# Redesigning a minibinder for a Nevskiaceae helix-turn-helix protein

The target is a helix-turn-helix protein from Nevskiaceae, or possibly one domain of it.

Target sequence: MPANVEKRNPLAVAFGKALRAARDKTDLSQEGLGLACGIDRTYVSMLERGERQPTLTTVFALCAELGIHPEQLVAETRQAFRKGTR

Starting binder sequence: MSIKEEVKSAAKEMDKEEFEEWGDNRFASILRAIASSDGDSEELFELLIEFLSAFEEKQQEFLEKEG

The two are predicted to dock like this:
């Protein structure tokens, strides 16, 4: 294990920030989004915190419910990734 | 072979369920590459976007055939 474990997977953190921001533009809670997508609400929470990487199927389901294109979510992730993960 | 050609070939050879599983695995590999690259992520993000566009297009075709 690295001596400093603060550093998480920067991509997963960036994606989580993008996902949370997209969900914040809707009225959906993590639970509401999860139910609509047929995925665990815990998994949604883990994704938003950067603790898990999404599957492709999950990304498409999330985007459909959030009313955005997957490319848009990836573009936001790219921007957050370049800015850094803090 | 371009990622677009990979997706088209997979869609031709697989049923919907197999294609979705293949897609999940390919997506995960691209994400892992981005997470590990540190210096070449822009090209990998472009690859990811192209993959998503191509995959979505073929997935839609599966839905139309089954509908």

All structures and changes in binding described here are computed predictions, not laboratory measurements.

## I to R at position 49, Q to I at position 59

The binder's I49 rests on target V74, and its Q59 on target F60. What happens when they become arginine and isoleucine?

Predicted binding hardly moves, so the starting design remains the baseline. R49 forms a salt bridge with target E71, while I59 makes no lasting contact. The new charge pair may simply offset the lost packing.

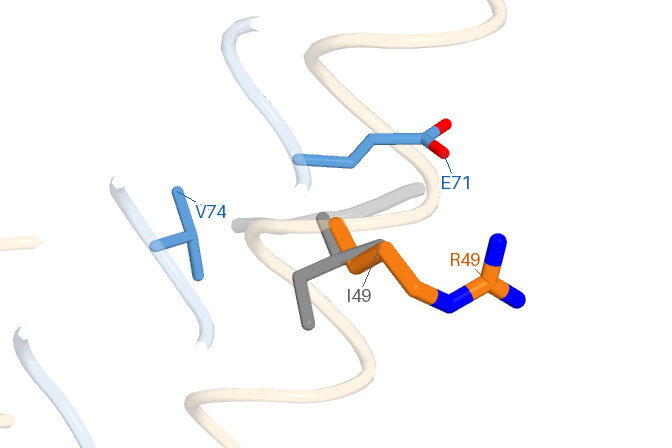
I to R at position 49 beside target E71 and V74, with the old side chain gray, the new one orange and target residues blue. Here and below, any dashes link polar atoms that lie close in one sampled model; only those that persist from model to model count as bonds in the text.

## L to H at position 31, E to K at position 46

Binder L31 lies against target L11 and Q53, and binder E46 pairs with target R78. How do histidine and lysine fare in their places?

This variant is a poorer predicted binder. H31 keeps the same neighbors, but K46 loses the salt bridge. A polar ring beside a leucine and a positive charge near an arginine could each contribute.

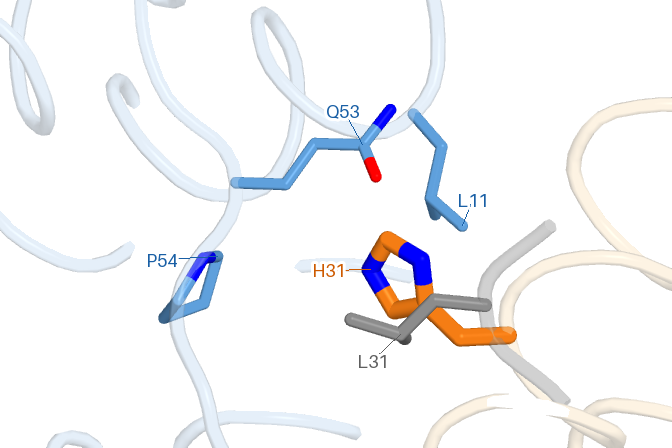
L to H at position 31, with target L11, Q53 and P54.

## F to L at position 27, E to D at position 56

Binder F27 spans target P54, T55, L56 and V59, while binder E56 touches target F60 near the like-charged E71. What comes of shrinking them to leucine and aspartate?

The modelled interaction gets weaker. L27 reaches only target L56, D56 still meets target F60, and binder L52 loses target P70 and V74. Leucine probably underfills the ring's space, though the aspartate may share the blame.

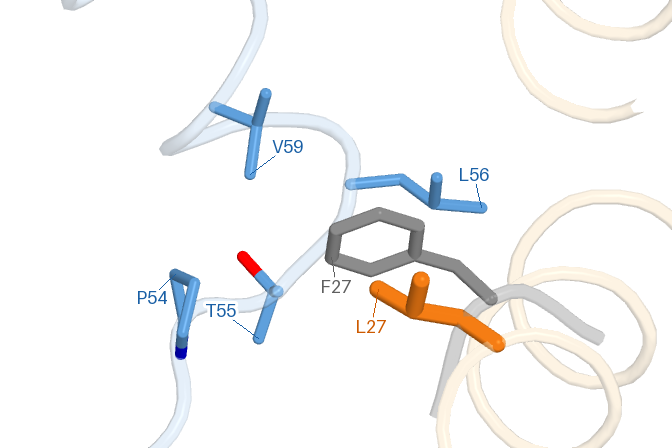
F to L at position 27, with target P54, T55, L56 and V59.

## G to S at position 23, F to W at position 55

Binder G23 grazes target L56, and binder F55 covers target L56 and F60. Do serine and tryptophan make a difference?

The pair is predicted to be harmless but no help, and is not kept. S23 remains marginal. W55 adds target T57, but binder D24 loses its hydrogen bonds to the target backbone, so gain and loss may cancel.

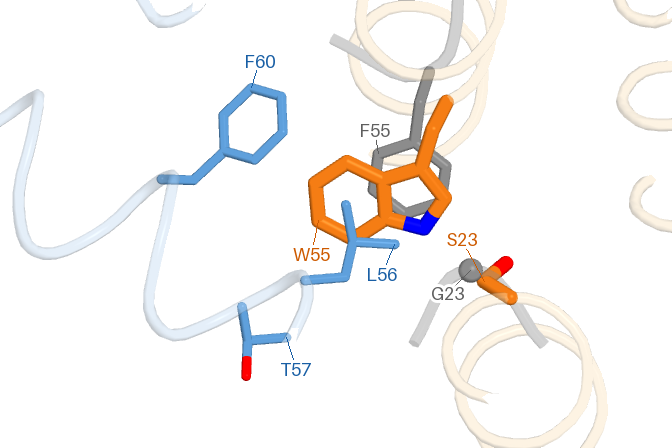
F to W at position 55 and G to S at position 23, with target L56, T57 and F60.

## L to I at position 31, E to A at position 42

Binder L31 meets target L11 and Q53, and binder E42 forms salt bridges with target R78 and R82. What if they become isoleucine and alanine?

The calculation strongly disfavors this variant. I31 retains only target L11, and A42 merely brushes target R78. Losing the charge pairing is a likely cost, and isoleucine, which branches nearer the backbone, may also fit less well.

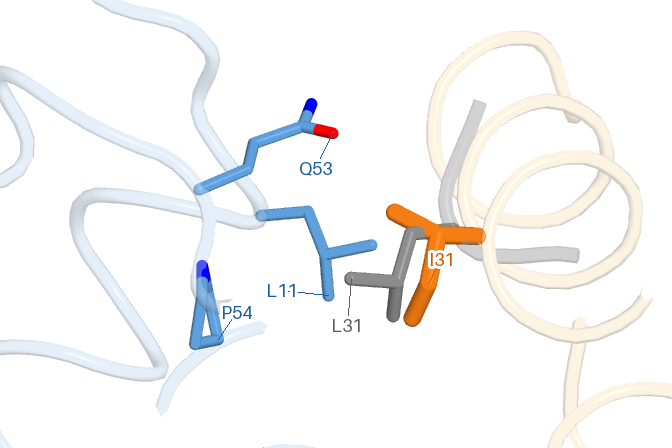
L to I at position 31, with target L11, Q53 and P54.

## F to Y at position 55, Q to R at position 59

Binder F55 sits on target L56 and F60, and binder Q59 also touches that phenylalanine. How does this patch respond to tyrosine and arginine?

The variant is predicted to bind more tightly and becomes the baseline. Y55 and R59 keep their predecessors' partners, so the contacts do not explain the gain. Tyrosine preserves the ring while adding a polar tip, and arginine can lie across an aromatic face; either might suit this patch.

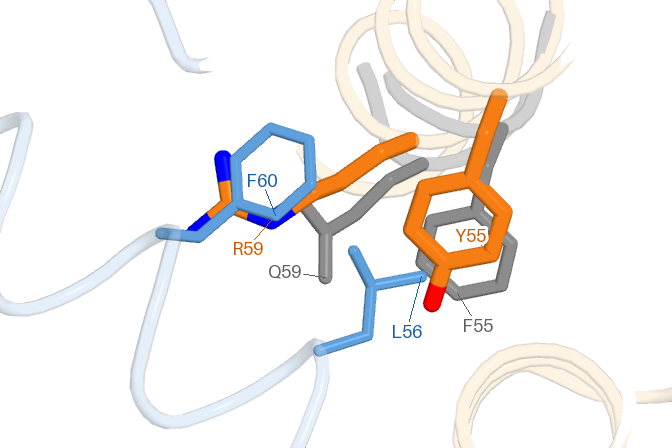
F to Y at position 55 and Q to R at position 59, with target L56 and F60.

## S to P at position 41, E to R at position 56

Binder S41 skims target F81. Binder E56 touches target F60, now hydrogen-bonds to target H69, and lies near target E71. What do proline and arginine do here?

The modelled interaction gets stronger, and both replacements join the baseline. R56 lies against target F60 and H69 and forms a salt bridge with E71. Turning repulsion into attraction is the likeliest reason. P41 has little contact, but proline can suit the start of a helix and may contribute.

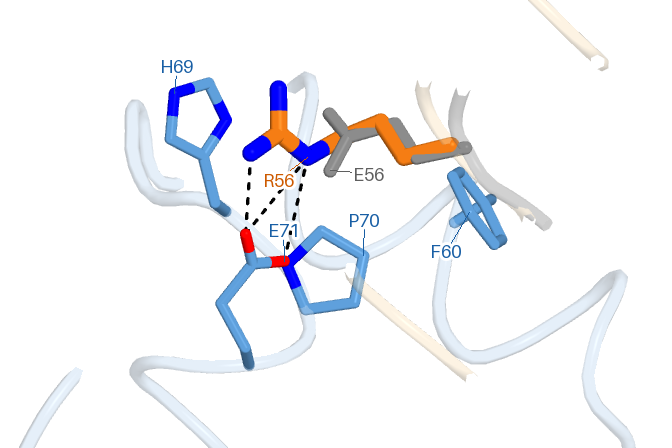
E to R at position 56, with target F60, H69, P70 and E71.

## L to A at position 31, F to Y at position 51

In this baseline, binder L31 contacts target L11, and binder F51 contacts target L56. How does a variant with alanine and tyrosine compare?

It is predicted to bind more weakly. A31 scarcely reaches target L11, while Y51 stays on target L56. The cost could come from lost nonpolar packing, from a hydroxyl in greasy surroundings, or both.

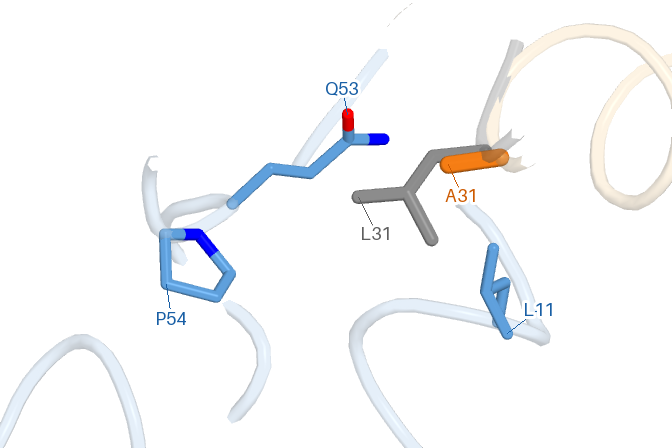
L to A at position 31, with target L11, Q53 and P54.

## F to Y at position 27, I to R at position 34

Binder F27 nestles against target T55, L56 and V59, and binder I34 against target L11 and F81. What follows from replacing them with tyrosine and arginine?

Together they are predicted to be harmful. Y27 loses target V59, R34 finds no stable partner, and binder L31 comes away from target L11. Both sites seem to prefer nonpolar side chains, although their effects cannot be separated.

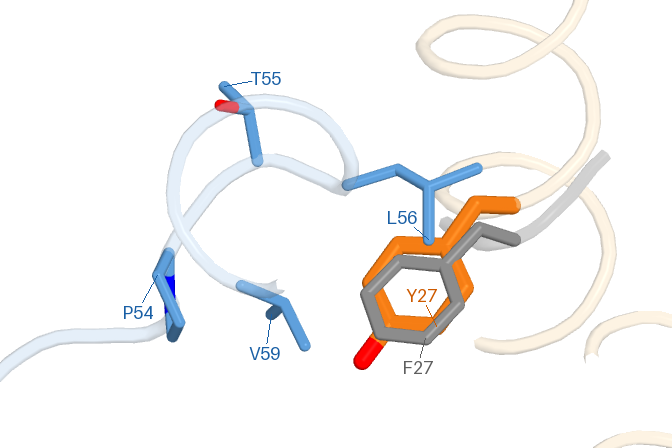
F to Y at position 27, with target P54, T55, L56 and V59.

## F to M at position 45, I to M at position 49

Binder F45 sits among target L11, V74, T77, R78 and F81, while binder I49 meets target V74 and A75. What does methionine at both positions do?

The result is a much poorer predicted binder. M45 loses target V74, M49 adds target R78, and binder L31 and I34 lose target L11 and F81, respectively. Flexible chains may not brace this hydrophobic cluster as a ring and a branched side chain do.

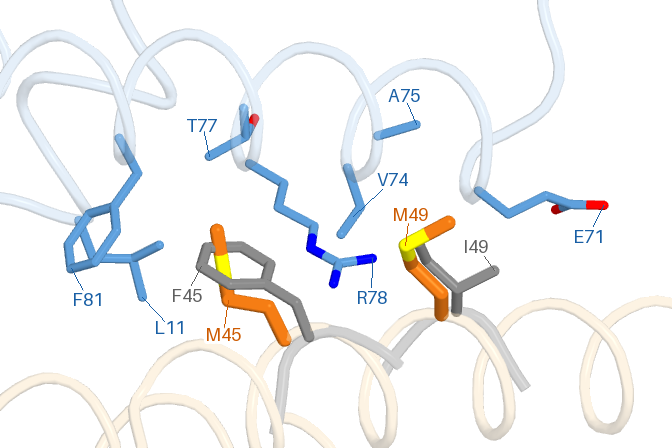
F to M at position 45 and I to M at position 49, with target L11, E71, V74, A75, T77, R78 and F81.

## F to Y at position 51, R to Q at position 59

Binder F51 leans on target L56, and binder R59 on target F60. What if the first becomes tyrosine and the second returns to glutamine?

The combination is disfavored by the calculation. Y51 keeps its partner, but Q59 only grazes target F60. This fits a useful role for arginine, though tyrosine at position 51 is also suspect, having appeared in an earlier poorer variant.

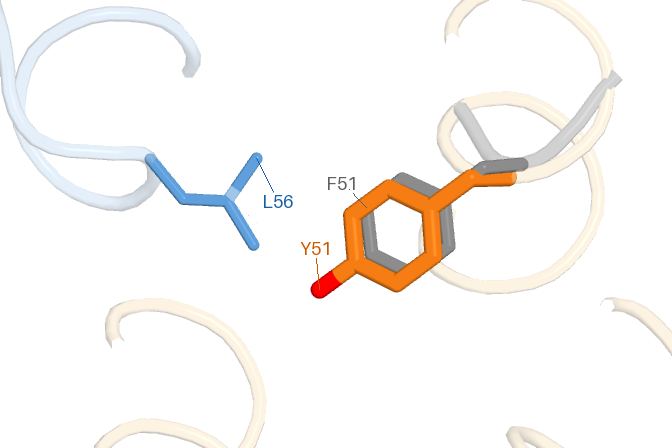
F to Y at position 51, with target L56.

## E to R at position 42, R to S at position 59

Binder E42 pairs with target R82, and binder R59 lies on target F60. How are arginine and serine received in their places?

Predicted binding weakens. R42 presses against the like-charged target R78, and S59 has no lasting contact. Repulsion at one site and lost reach at the other are both plausible causes.

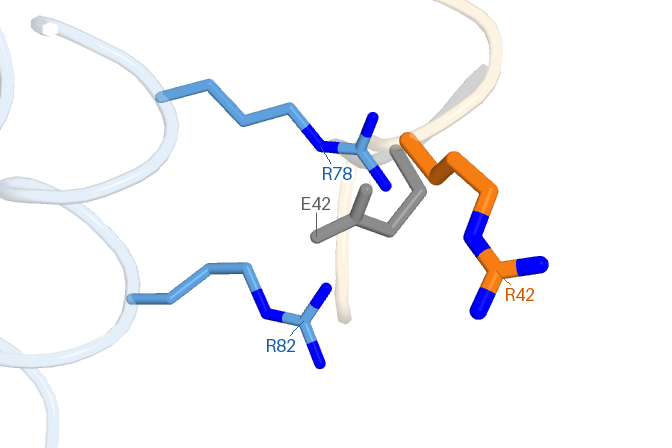
E to R at position 42, with target R78 and R82.

## E to D at position 42, L to F at position 52

Binder E42 bridges to target R82, while binder L52 fits against target P70, E71 and V74. Where do aspartate and phenylalanine lead?

They give a poorer predicted binder. D42 pairs with target R78 and R82, and F52 adds target L56, V59 and F60, but binder D24 loses its hydrogen bonds to target T57. The larger ring may disturb the nearby fit, so broader contact need not be an advantage.

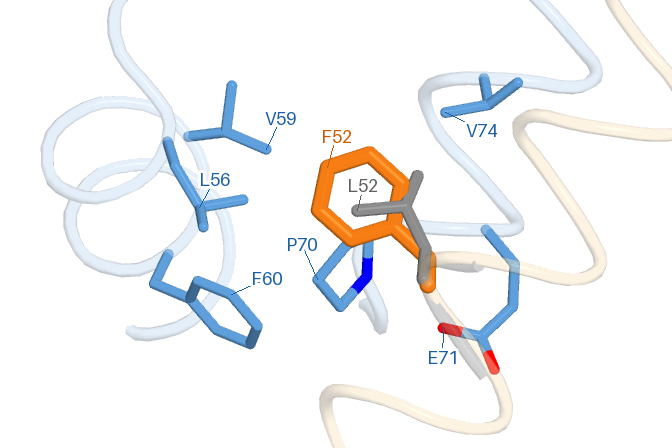
L to F at position 52, with target L56, V59, F60, P70, E71 and V74.

## L to M at position 31, E to D at position 42

Binder L31 touches target L11, and binder E42 pairs with target R82. What happens with methionine at the first and aspartate at the second?

The modelled interaction is essentially unchanged, and the baseline stays. M31 keeps target L11, while D42 engages target R78 and R82. Aspartate thus appears tolerable, which points toward phenylalanine as the previous variant's problem.

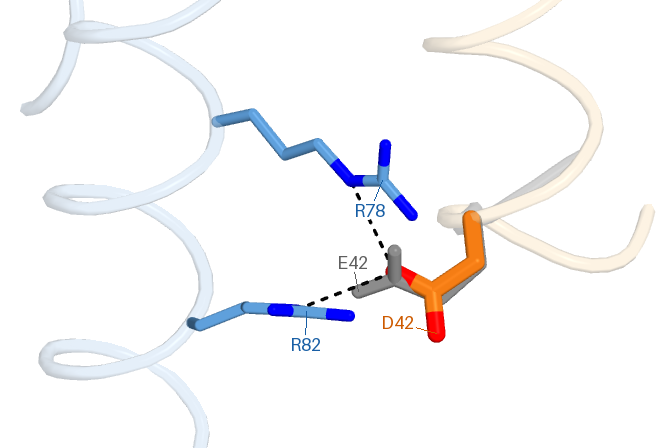
E to D at position 42, with target R78 and R82.

## E to Y at position 42, L to N at position 52

Binder E42 has its salt bridge to target R82, and binder L52 adjoins target P70, E71 and V74. How do tyrosine and asparagine perform?

These replacements are predicted to be harmful. Y42 rests on target R78 with no charge to pair, and N52 loses target V74. The missing salt bridge and a polar amide facing a hydrophobic patch may both matter.

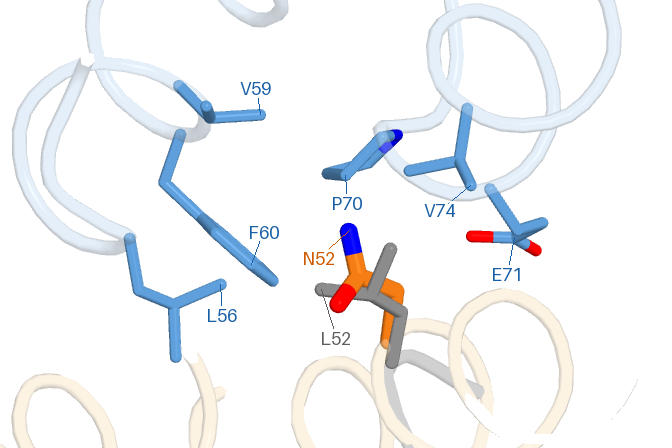
L to N at position 52, with target L56, V59, F60, P70, E71 and V74.

## L to I at position 48, Y to D at position 55

Binder L48 abuts target V74, and binder Y55 covers target L56 and F60. What is the effect of isoleucine and aspartate?

The modelled interaction gets far weaker. I48 keeps its partner, whereas D55 loses target F60. Exchanging a ring for a small charged group on a nonpolar surface is probably the larger cost, though it is not tested alone.

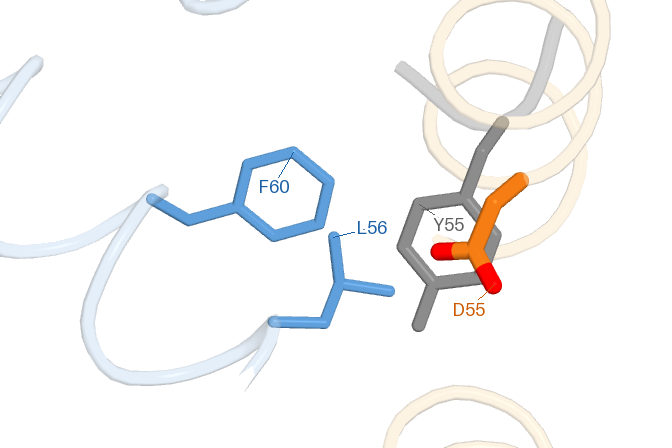
Y to D at position 55, with target L56 and F60.

## D to E at position 24, L to M at position 31

Binder D24 hydrogen-bonds to the backbone of target L56 and T57 and to that threonine's side chain. Binder L31 touches target L11. What changes with glutamate and methionine?

This variant is a better predicted binder and becomes the baseline. E24 keeps the hydrogen bonds and adds packing against target T55 and L56, while M31 extends to target P54. Methionine brought no gain in its earlier pairing, hinting that the longer acid matters more, though the two may cooperate.

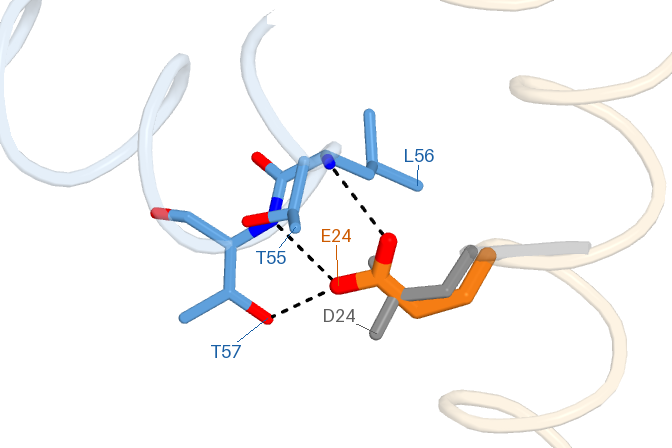
D to E at position 24, with target T55, L56 and T57.

## E to F at position 42, Y to N at position 55

Binder E42 pairs with target R82, and binder Y55 lies over target L56 and F60. How do phenylalanine and asparagine compare?

The variant is predicted to bind much more weakly. F42 touches target R78, F81 and R82, while N55 leaves target L56 and only brushes F60. The new packing apparently cannot make up for the lost salt bridge and tyrosine ring.

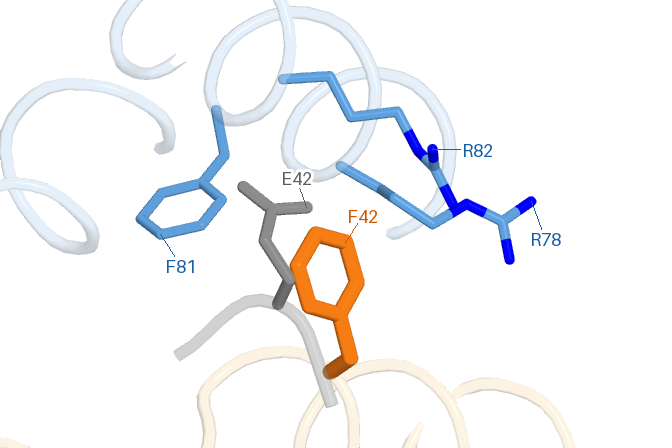
E to F at position 42, with target R78, F81 and R82 and the old binder laid onto the new pose.

## The final design and what the target wants

The best design carries D to E at position 24, L to M at position 31, S to P at position 41, F to Y at position 55, E to R at position 56 and Q to R at position 59. It is a far better predicted binder than the starting design, and its interface is modelled with confidence.

Final binder sequence: MSIKEEVKSAAKEMDKEEFEEWGENRFASIMRAIASSDGDPEELFELLIEFLSAYREKRQEFLEKEG

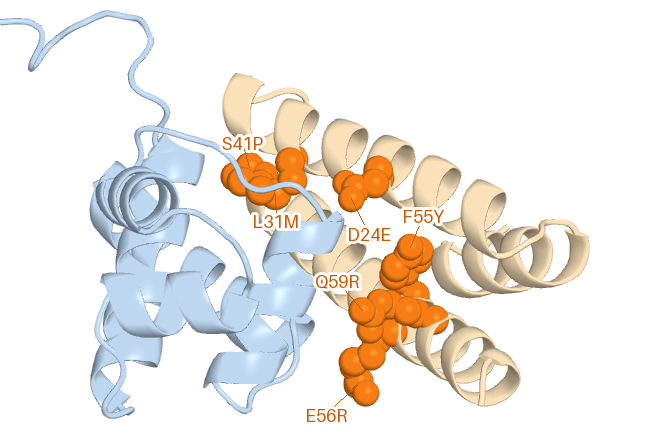
The final complex, with the target pale blue, the binder pale orange and the side chains that differ from the start as orange spheres.

Because the replacements come in pairs, lessons about single positions are inferences. The predictions favor a hydrophobic center: binder F45, I34 and a methionine or leucine at position 31 gather around target L11, while binder L48, I49 and L52 cover target V74. Around target L56 they favor aromatic rings, with phenylalanine at binder positions 27 and 51 and a tyrosine at 55 that also reaches target F60.

At the edges, the predictions favor complementary polar groups. Glutamate at binder position 24 hydrogen-bonds to the backbone of target L56 and T57, and an acid at 42 faces target R78 and R82. Arginine at binder position 56 pairs with target E71, and another at 59 lies on target F60.

The calculation disfavors variants that remove the acid at binder position 42 or reverse the charge at 46, give up a ring at 27, 45 or 55, or add polarity at 27, 31, 34, 51 or 52. Shape appears to count too, since variants with alanine or isoleucine at 31, or phenylalanine at 52, are poorer predicted binders even though those side chains are nonpolar.